Mutating a nanobody against a DUF721 protein

The target is a DUF721 domain-containing protein from Comamonadaceae, and the sequence used may be just one domain of it. The site combines two helical stretches, a tryptophan on a strand, and neighbouring loops.

Target sequence: MEAPYLAHFAERIGISNSLRIAIDDVLPIGIRAYVKAGPWDEGNWCLLAENNSVAAKLRQLQPTLEAHLRTKGWDIKSTRIKVVKTDNA

Starting nanobody sequence: EVQLVESGGGLVQAGGSLRLSCAASGSIGYIINQRWYRQAPGKQRELVASISGSGRINYVDSVKGRFTISRDNAENTLYLQMNSLKPEDTAVYYCWDLRYSGGPKEYWGQGTQVTVSS

Residues are numbered sequentially along each chain, without an antibody numbering scheme. All structures and outcomes here are computed predictions, plausible but untested by experiment.

At the start, the nanobody's Tyr30 and Tyr100 lie against the target helix bearing Glu11 and Ile15. Its Ile32, Asn33, Trp96, Leu98 and Pro104 gather around target Gly73 and Trp74, while CDR2 meets target Asp75 in the same loop. Each candidate is made from the best nanobody so far, the parent, and compared with it.

The first candidate changes glutamine 34 to arginine in CDR1 and serine 52 to threonine in CDR2, and is predicted to improve binding. Position 34 has no steady target contact before or after, and Thr52 keeps the serine's hydrogen bond and packing with target Asp75. The backbone of nanobody Ser54 gains a hydrogen bond to that aspartate, while nanobody Arg56 loses its bond to the target's Ile76 backbone and nanobody Pro104 leaves target Ser18. The branched threonine may steady CDR2, but neither mutation can be credited separately. Both are carried forward.

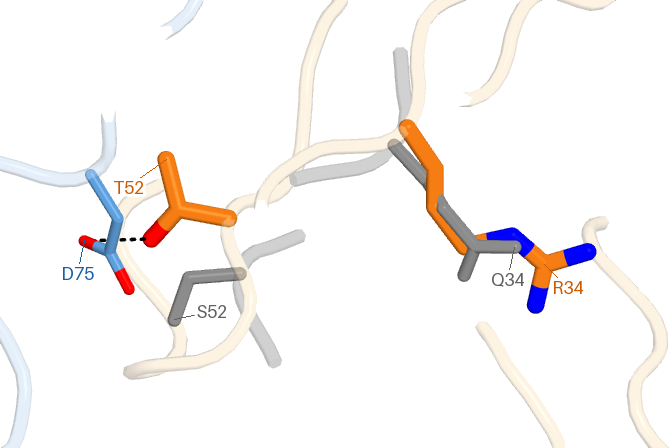
Serine 52 to threonine and glutamine 34 to arginine are shown with target Asp75, with old side chains gray, new ones orange and target residues blue. These views use one predicted model apiece and draw its polar contacts as dashes; the text goes by what most predictions agree on, which may be fewer bonds.

Changing asparagine 33 to leucine and serine 54 to glutamine is expected to hurt badly. In the parent, Asn33 hydrogen-bonds to the backbone of target Gly73, and Ser54 bonds to target Asp75 while resting against target Glu42 and Lys77. Leucine's side chain cannot hydrogen-bond, and glutamine may be too long for the serine's place. The candidate cannot be placed reliably on the target, so both explanations are inferences.

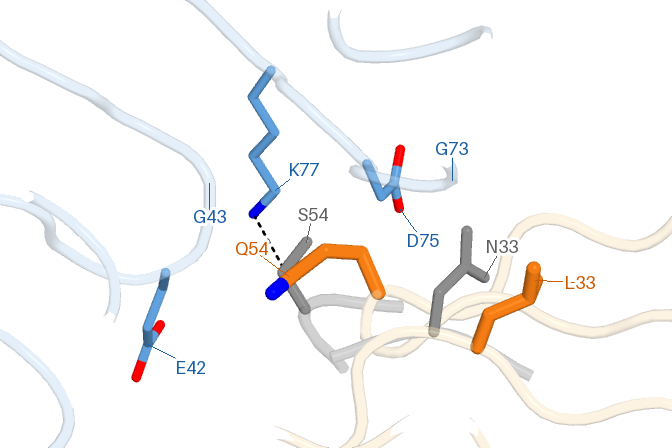
Serine 54 to glutamine and asparagine 33 to leucine are shown with target Glu42, Gly73, Asp75 and Lys77.

Glycine 53 to leucine, in CDR2, is far inferior by the score. The glycine's backbone hydrogen-bonds to target Asp75, and with leucine no trustworthy complex emerges. A bulky side chain probably crowds this close approach or distorts the turn.

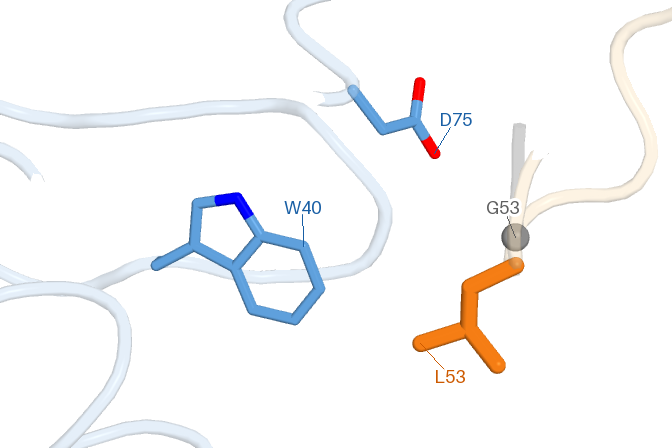
Glycine 53 to leucine is shown with target Trp40 and Asp75.

In CDR1, isoleucine 32 to leucine leaves predicted binding about the same. The side chain stays on target Trp74 and trades target Asp75 for Ile15. Nanobody Tyr30 gains a hydrogen bond to target Asp75 but leaves Glu11, and nanobody Tyr100 picks up target Trp74 and a bond to the Gly14 backbone. Either hydrophobic isomer seems to serve, and the parent keeps isoleucine.

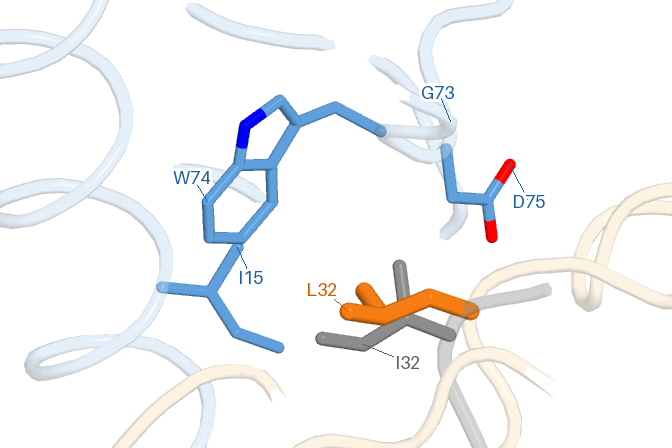
Isoleucine 32 to leucine appears with target Ile15, Gly73, Trp74 and Asp75.

Tyrosine 30 to tryptophan, paired with arginine 56 to histidine, is predicted to impair binding. The larger CDR1 ring retains target Glu11, Ile15 and Trp40 and also reaches target Tyr5 and His8. In CDR2, Arg56 lies against target Arg70 despite their like charges, whereas histidine finds no lasting partner. Broader aromatic contact and less repulsion look attractive, yet lost packing or an awkward fit of the indole may outweigh them.

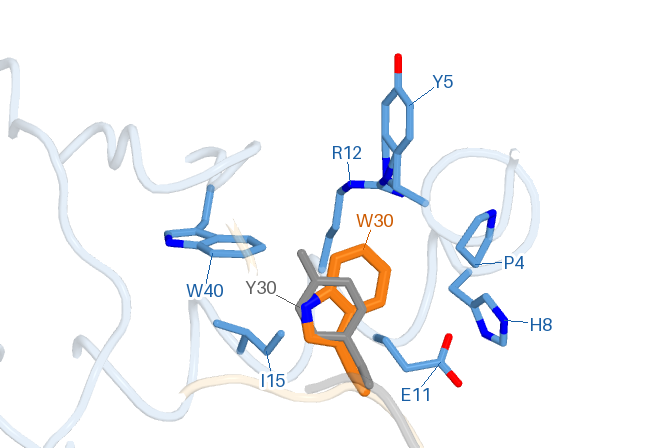
Tyrosine 30 to tryptophan is shown with target residues including Tyr5, His8, Glu11, Ile15 and Trp40.

A candidate with arginine 35 to aspartate and tyrosine 100 to tryptophan is greatly inferior by the score, and its placement is uncertain. The parent's Arg35 reaches from CDR1 to hydrogen-bond with the backbone of target Arg70, which a short carboxylate is unlikely to reproduce. Its Tyr100, in CDR3, covers target Glu11, Gly14 and Ile15, where tryptophan may be too large. Either change could be responsible.

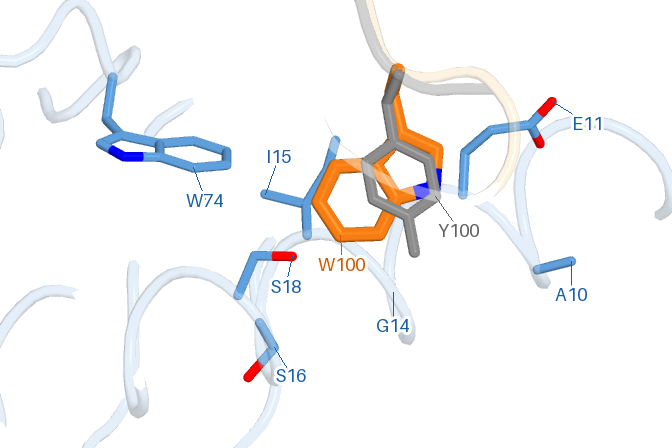
Tyrosine 100 to tryptophan is laid onto the parent's pose, near target Glu11, Gly14, Ile15, Ser18 and Trp74.

Arginine 56 to glutamine with tyrosine 100 to threonine is expected to hurt severely. No dependable arrangement replaces the parent's contacts with target Arg70 and the helix around target Gly14. A glycine leaves a flat patch on a helix that suits an aromatic ring, and threonine probably cannot cover it, although the glutamine may share the blame.

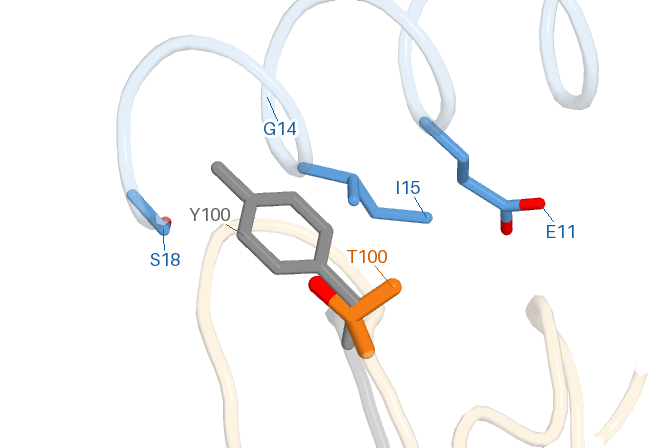
Tyrosine 100 to threonine is shown with target Glu11, Gly14, Ile15 and Ser18.

Mutating isoleucine 28 to leucine and isoleucine 31 to valine makes no appreciable difference to the score. Neither CDR1 position touches the target consistently in either form, and both remain hydrophobic, which fits the result. The parent is retained.

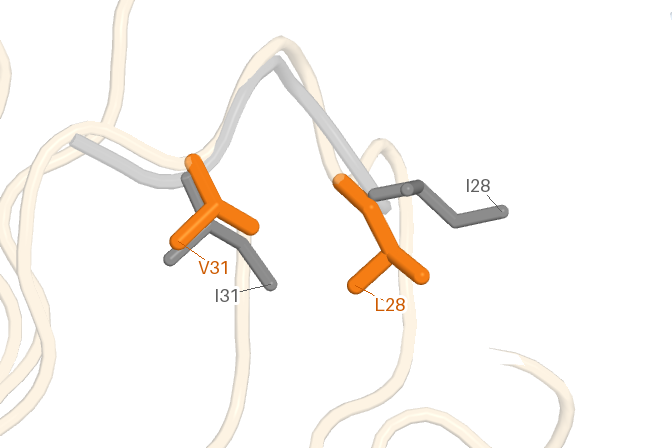
Isoleucine 31 to valine and isoleucine 28 to leucine are shown, with no target residue close enough to draw.

Isoleucine 28 to leucine returns alongside leucine 98 to methionine, and the pair is expected to help. Position 28 still has no steady partner. In CDR3, the parent's Leu98 touches only target Gly73, whereas methionine also reaches target Trp74. A flexible, sulfur-containing chain is well suited to lying against an indole ring, which offers a plausible explanation, though the methionine is not tested alone. This candidate becomes the parent.

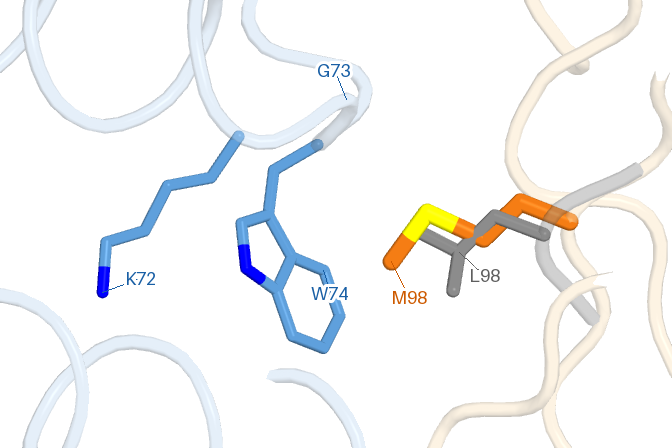
Leucine 98 to methionine appears with target Lys72, Gly73 and Trp74.

Together, tyrosine 30 to arginine and arginine 35 to glutamine are predicted to impair binding greatly, and the model cannot settle on a complex. The first puts a charge where a ring lay against target Glu11, Ile15 and Trp40, a largely hydrophobic patch despite the glutamate. The second shortens the side chain that reached the backbone of target Arg70. Both losses could matter.

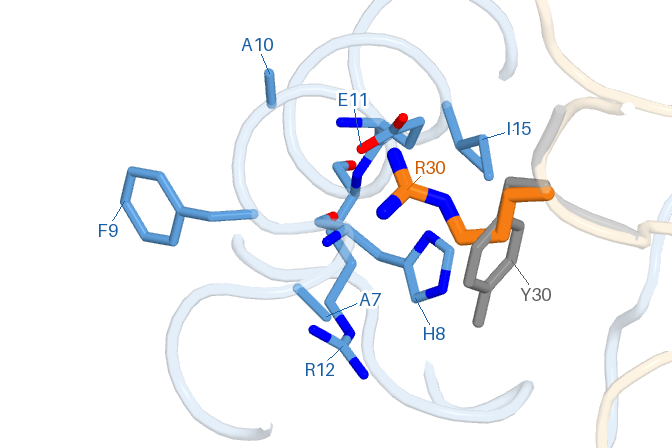
Tyrosine 30 to arginine is laid onto the parent's pose, near target His8, Glu11, Arg12 and Ile15.

With tyrosine 100 to phenylalanine, predicted binding is essentially unchanged. The ring keeps target Glu11, Gly14 and Ile15 and adds a contact with target Trp74. The hydroxyl therefore seems dispensable, with the ring doing the work. Tyrosine stays in the parent.

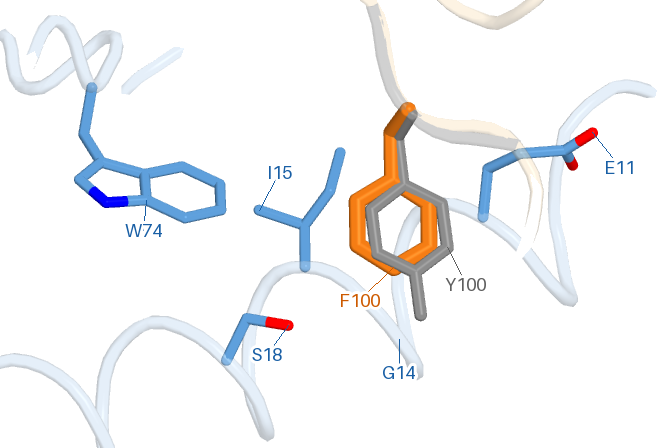
Tyrosine 100 to phenylalanine is shown with target Glu11, Gly14, Ile15, Ser18 and Trp74.

Arginine 56 to glutamate plus methionine 98 to isoleucine is far inferior by the score. Position 56 moves from target Arg70 to target Lys77, a seemingly agreeable pairing of charges, but Ile98 loses target Trp74 and only grazes Gly73. Nanobody Gly53 loses its bond to target Asp75, and nanobody Ser54 leaves target Lys77. New contacts from nanobody Tyr30 to target Tyr5, Leu6 and Ala7 evidently do not compensate.

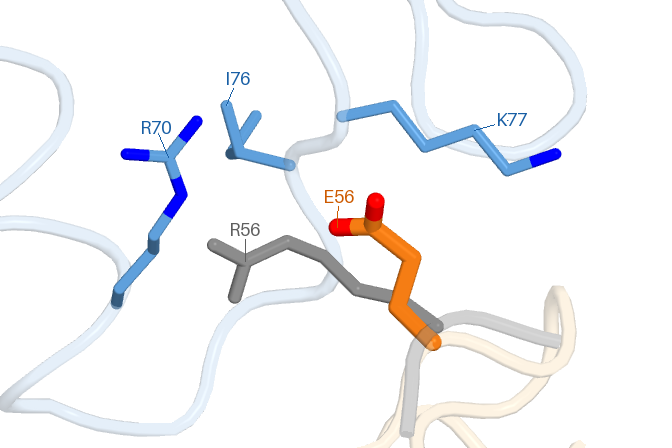
Arginine 56 to glutamate appears with target Arg70, Ile76 and Lys77.

In CDR2, threonine 52 to histidine and glycine 53 to proline are expected to hurt a great deal. Histidine still touches target Asp75 but makes no hydrogen bond, and proline lacks the backbone amide hydrogen that glycine offers. Nanobody Ser54 also loses its bonds to that aspartate and its contact with target Lys77. Although nanobody Arg56 gains a salt bridge to the aspartate and nanobody Trp96 meets target Gly73, these appear to be poor substitutes for the hydrogen-bond network.

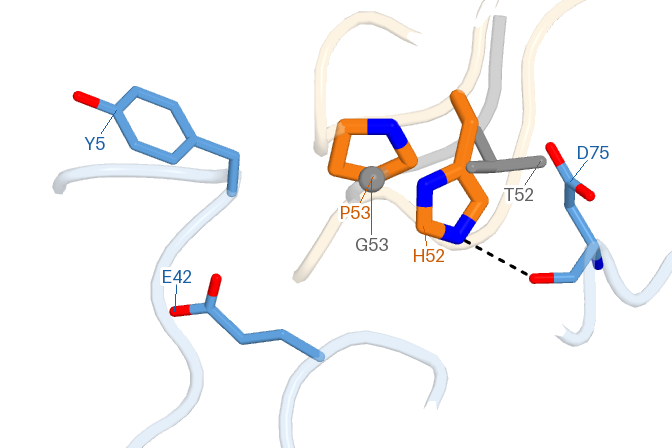
Threonine 52 to histidine and glycine 53 to proline are shown with target Tyr5, Glu42 and Asp75.

Asparagine 33 to aspartate is predicted to impair binding sharply, leaving no reliable docking. The two side chains are almost the same shape, but the amide can donate a hydrogen bond to the backbone of target Gly73 and the carboxylate cannot. A need for a donor here would also fit the earlier candidate carrying leucine.

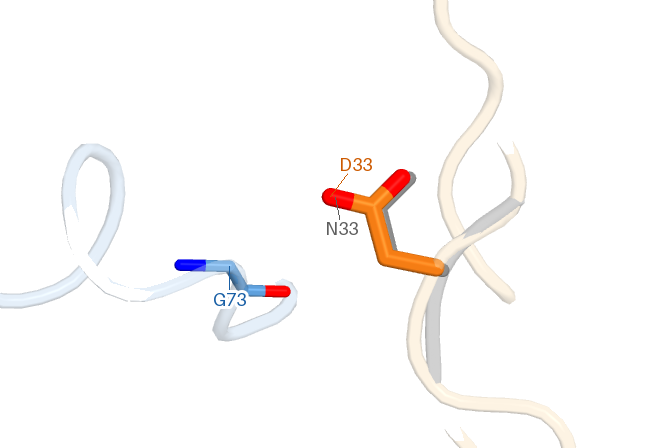
Asparagine 33 to aspartate is laid onto the parent's pose beside target Gly73.

On its own, methionine 98 to isoleucine is much inferior by the score. Packing against target Gly73 and Trp74 dwindles to a marginal touch on the glycine. Isoleucine branches nearer the backbone than leucine or methionine, and probably fits this space less well. This mutation could account for its earlier result with glutamate at nanobody position 56, so the glutamate's own effect remains unknown.

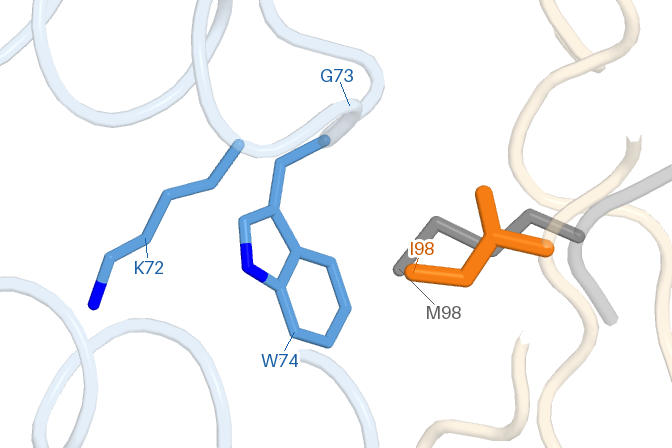
Methionine 98 to isoleucine is shown with target Lys72, Gly73 and Trp74.

Combining methionine 98 to histidine with tyrosine 100 to glutamine is expected to hurt heavily. The contacts do not explain this well. Histidine touches target Trp74 and hydrogen-bonds to the Gly73 backbone, glutamine keeps the tyrosine's partners on the helix, and nanobody Ile32 gains target Ile15. Perhaps burying polar groups in these CDR3 positions costs more than their contacts repay.

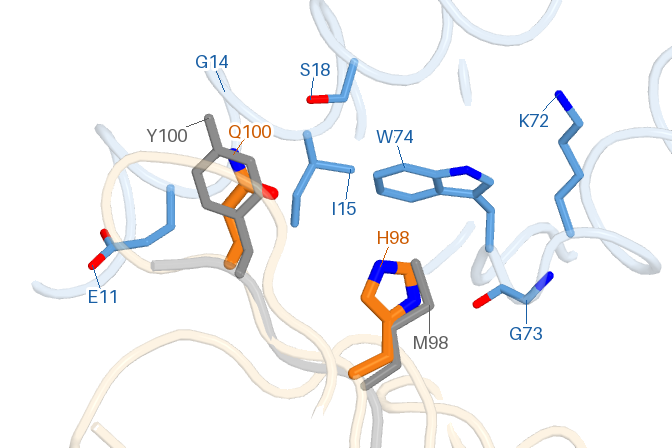
Tyrosine 100 to glutamine and methionine 98 to histidine appear with target residues including Glu11, Gly14, Ile15, Gly73 and Trp74.

Asparagine 58 to aspartate, in CDR2, is predicted to improve binding. Neither side chain makes a steady contact with the target, so the contacts give no explanation. A longer-range attraction to basic target residues such as Arg70 and Lys77 is one possibility. The mutation is kept.

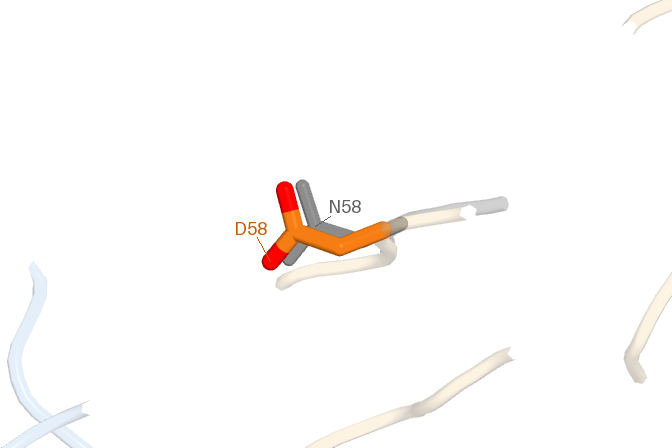
Asparagine 58 to aspartate is shown, with no target residue near enough to draw.

That candidate is the best overall, far superior to the start by the score and with a confidently predicted interface. It carries isoleucine 28 to leucine, glutamine 34 to arginine, serine 52 to threonine, asparagine 58 to aspartate and leucine 98 to methionine.

Final nanobody sequence: EVQLVESGGGLVQAGGSLRLSCAASGSLGYIINRRWYRQAPGKQRELVASITGSGRIDYVDSVKGRFTISRDNAENTLYLQMNSLKPEDTAVYYCWDMRYSGGPKEYWGQGTQVTVSS

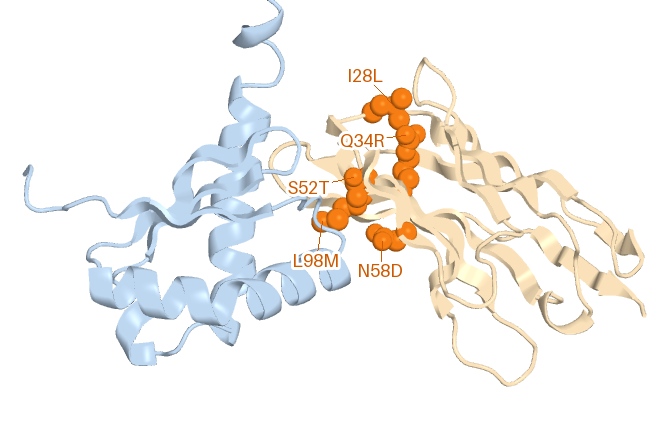
The whole final complex is shown with the target pale blue, the nanobody pale orange and the side chains that differ from the start as orange spheres.

Against this target, the predictions favor aromatic rings on the helix around target Ile15: tyrosine at nanobody position 30, and tyrosine or phenylalanine at 100. Around target Trp74 they favor hydrophobic side chains of suitable shape, with isoleucine or leucine at nanobody position 32 and methionine at 98. They also favor keeping the hydrogen-bond donors, with nanobody Asn33 and Arg35 addressing the target backbone, and the small residues Thr52, Gly53 and Ser54 of CDR2 cradling target Asp75. Aspartate is preferred to asparagine at nanobody position 58, outside the direct contacts.

The clearest things to avoid in the nanobody, each predicted from a single mutation, are aspartate at 33, a bulky leucine at 53 and isoleucine at 98. Paired mutations also argue, less directly, against replacing either tyrosine with a polar, nonaromatic residue, shortening Arg35, or removing the hydrogen bonds to target Asp75. Extra contacts alone are a poor guide, since several candidates gain them with no improvement in predicted binding.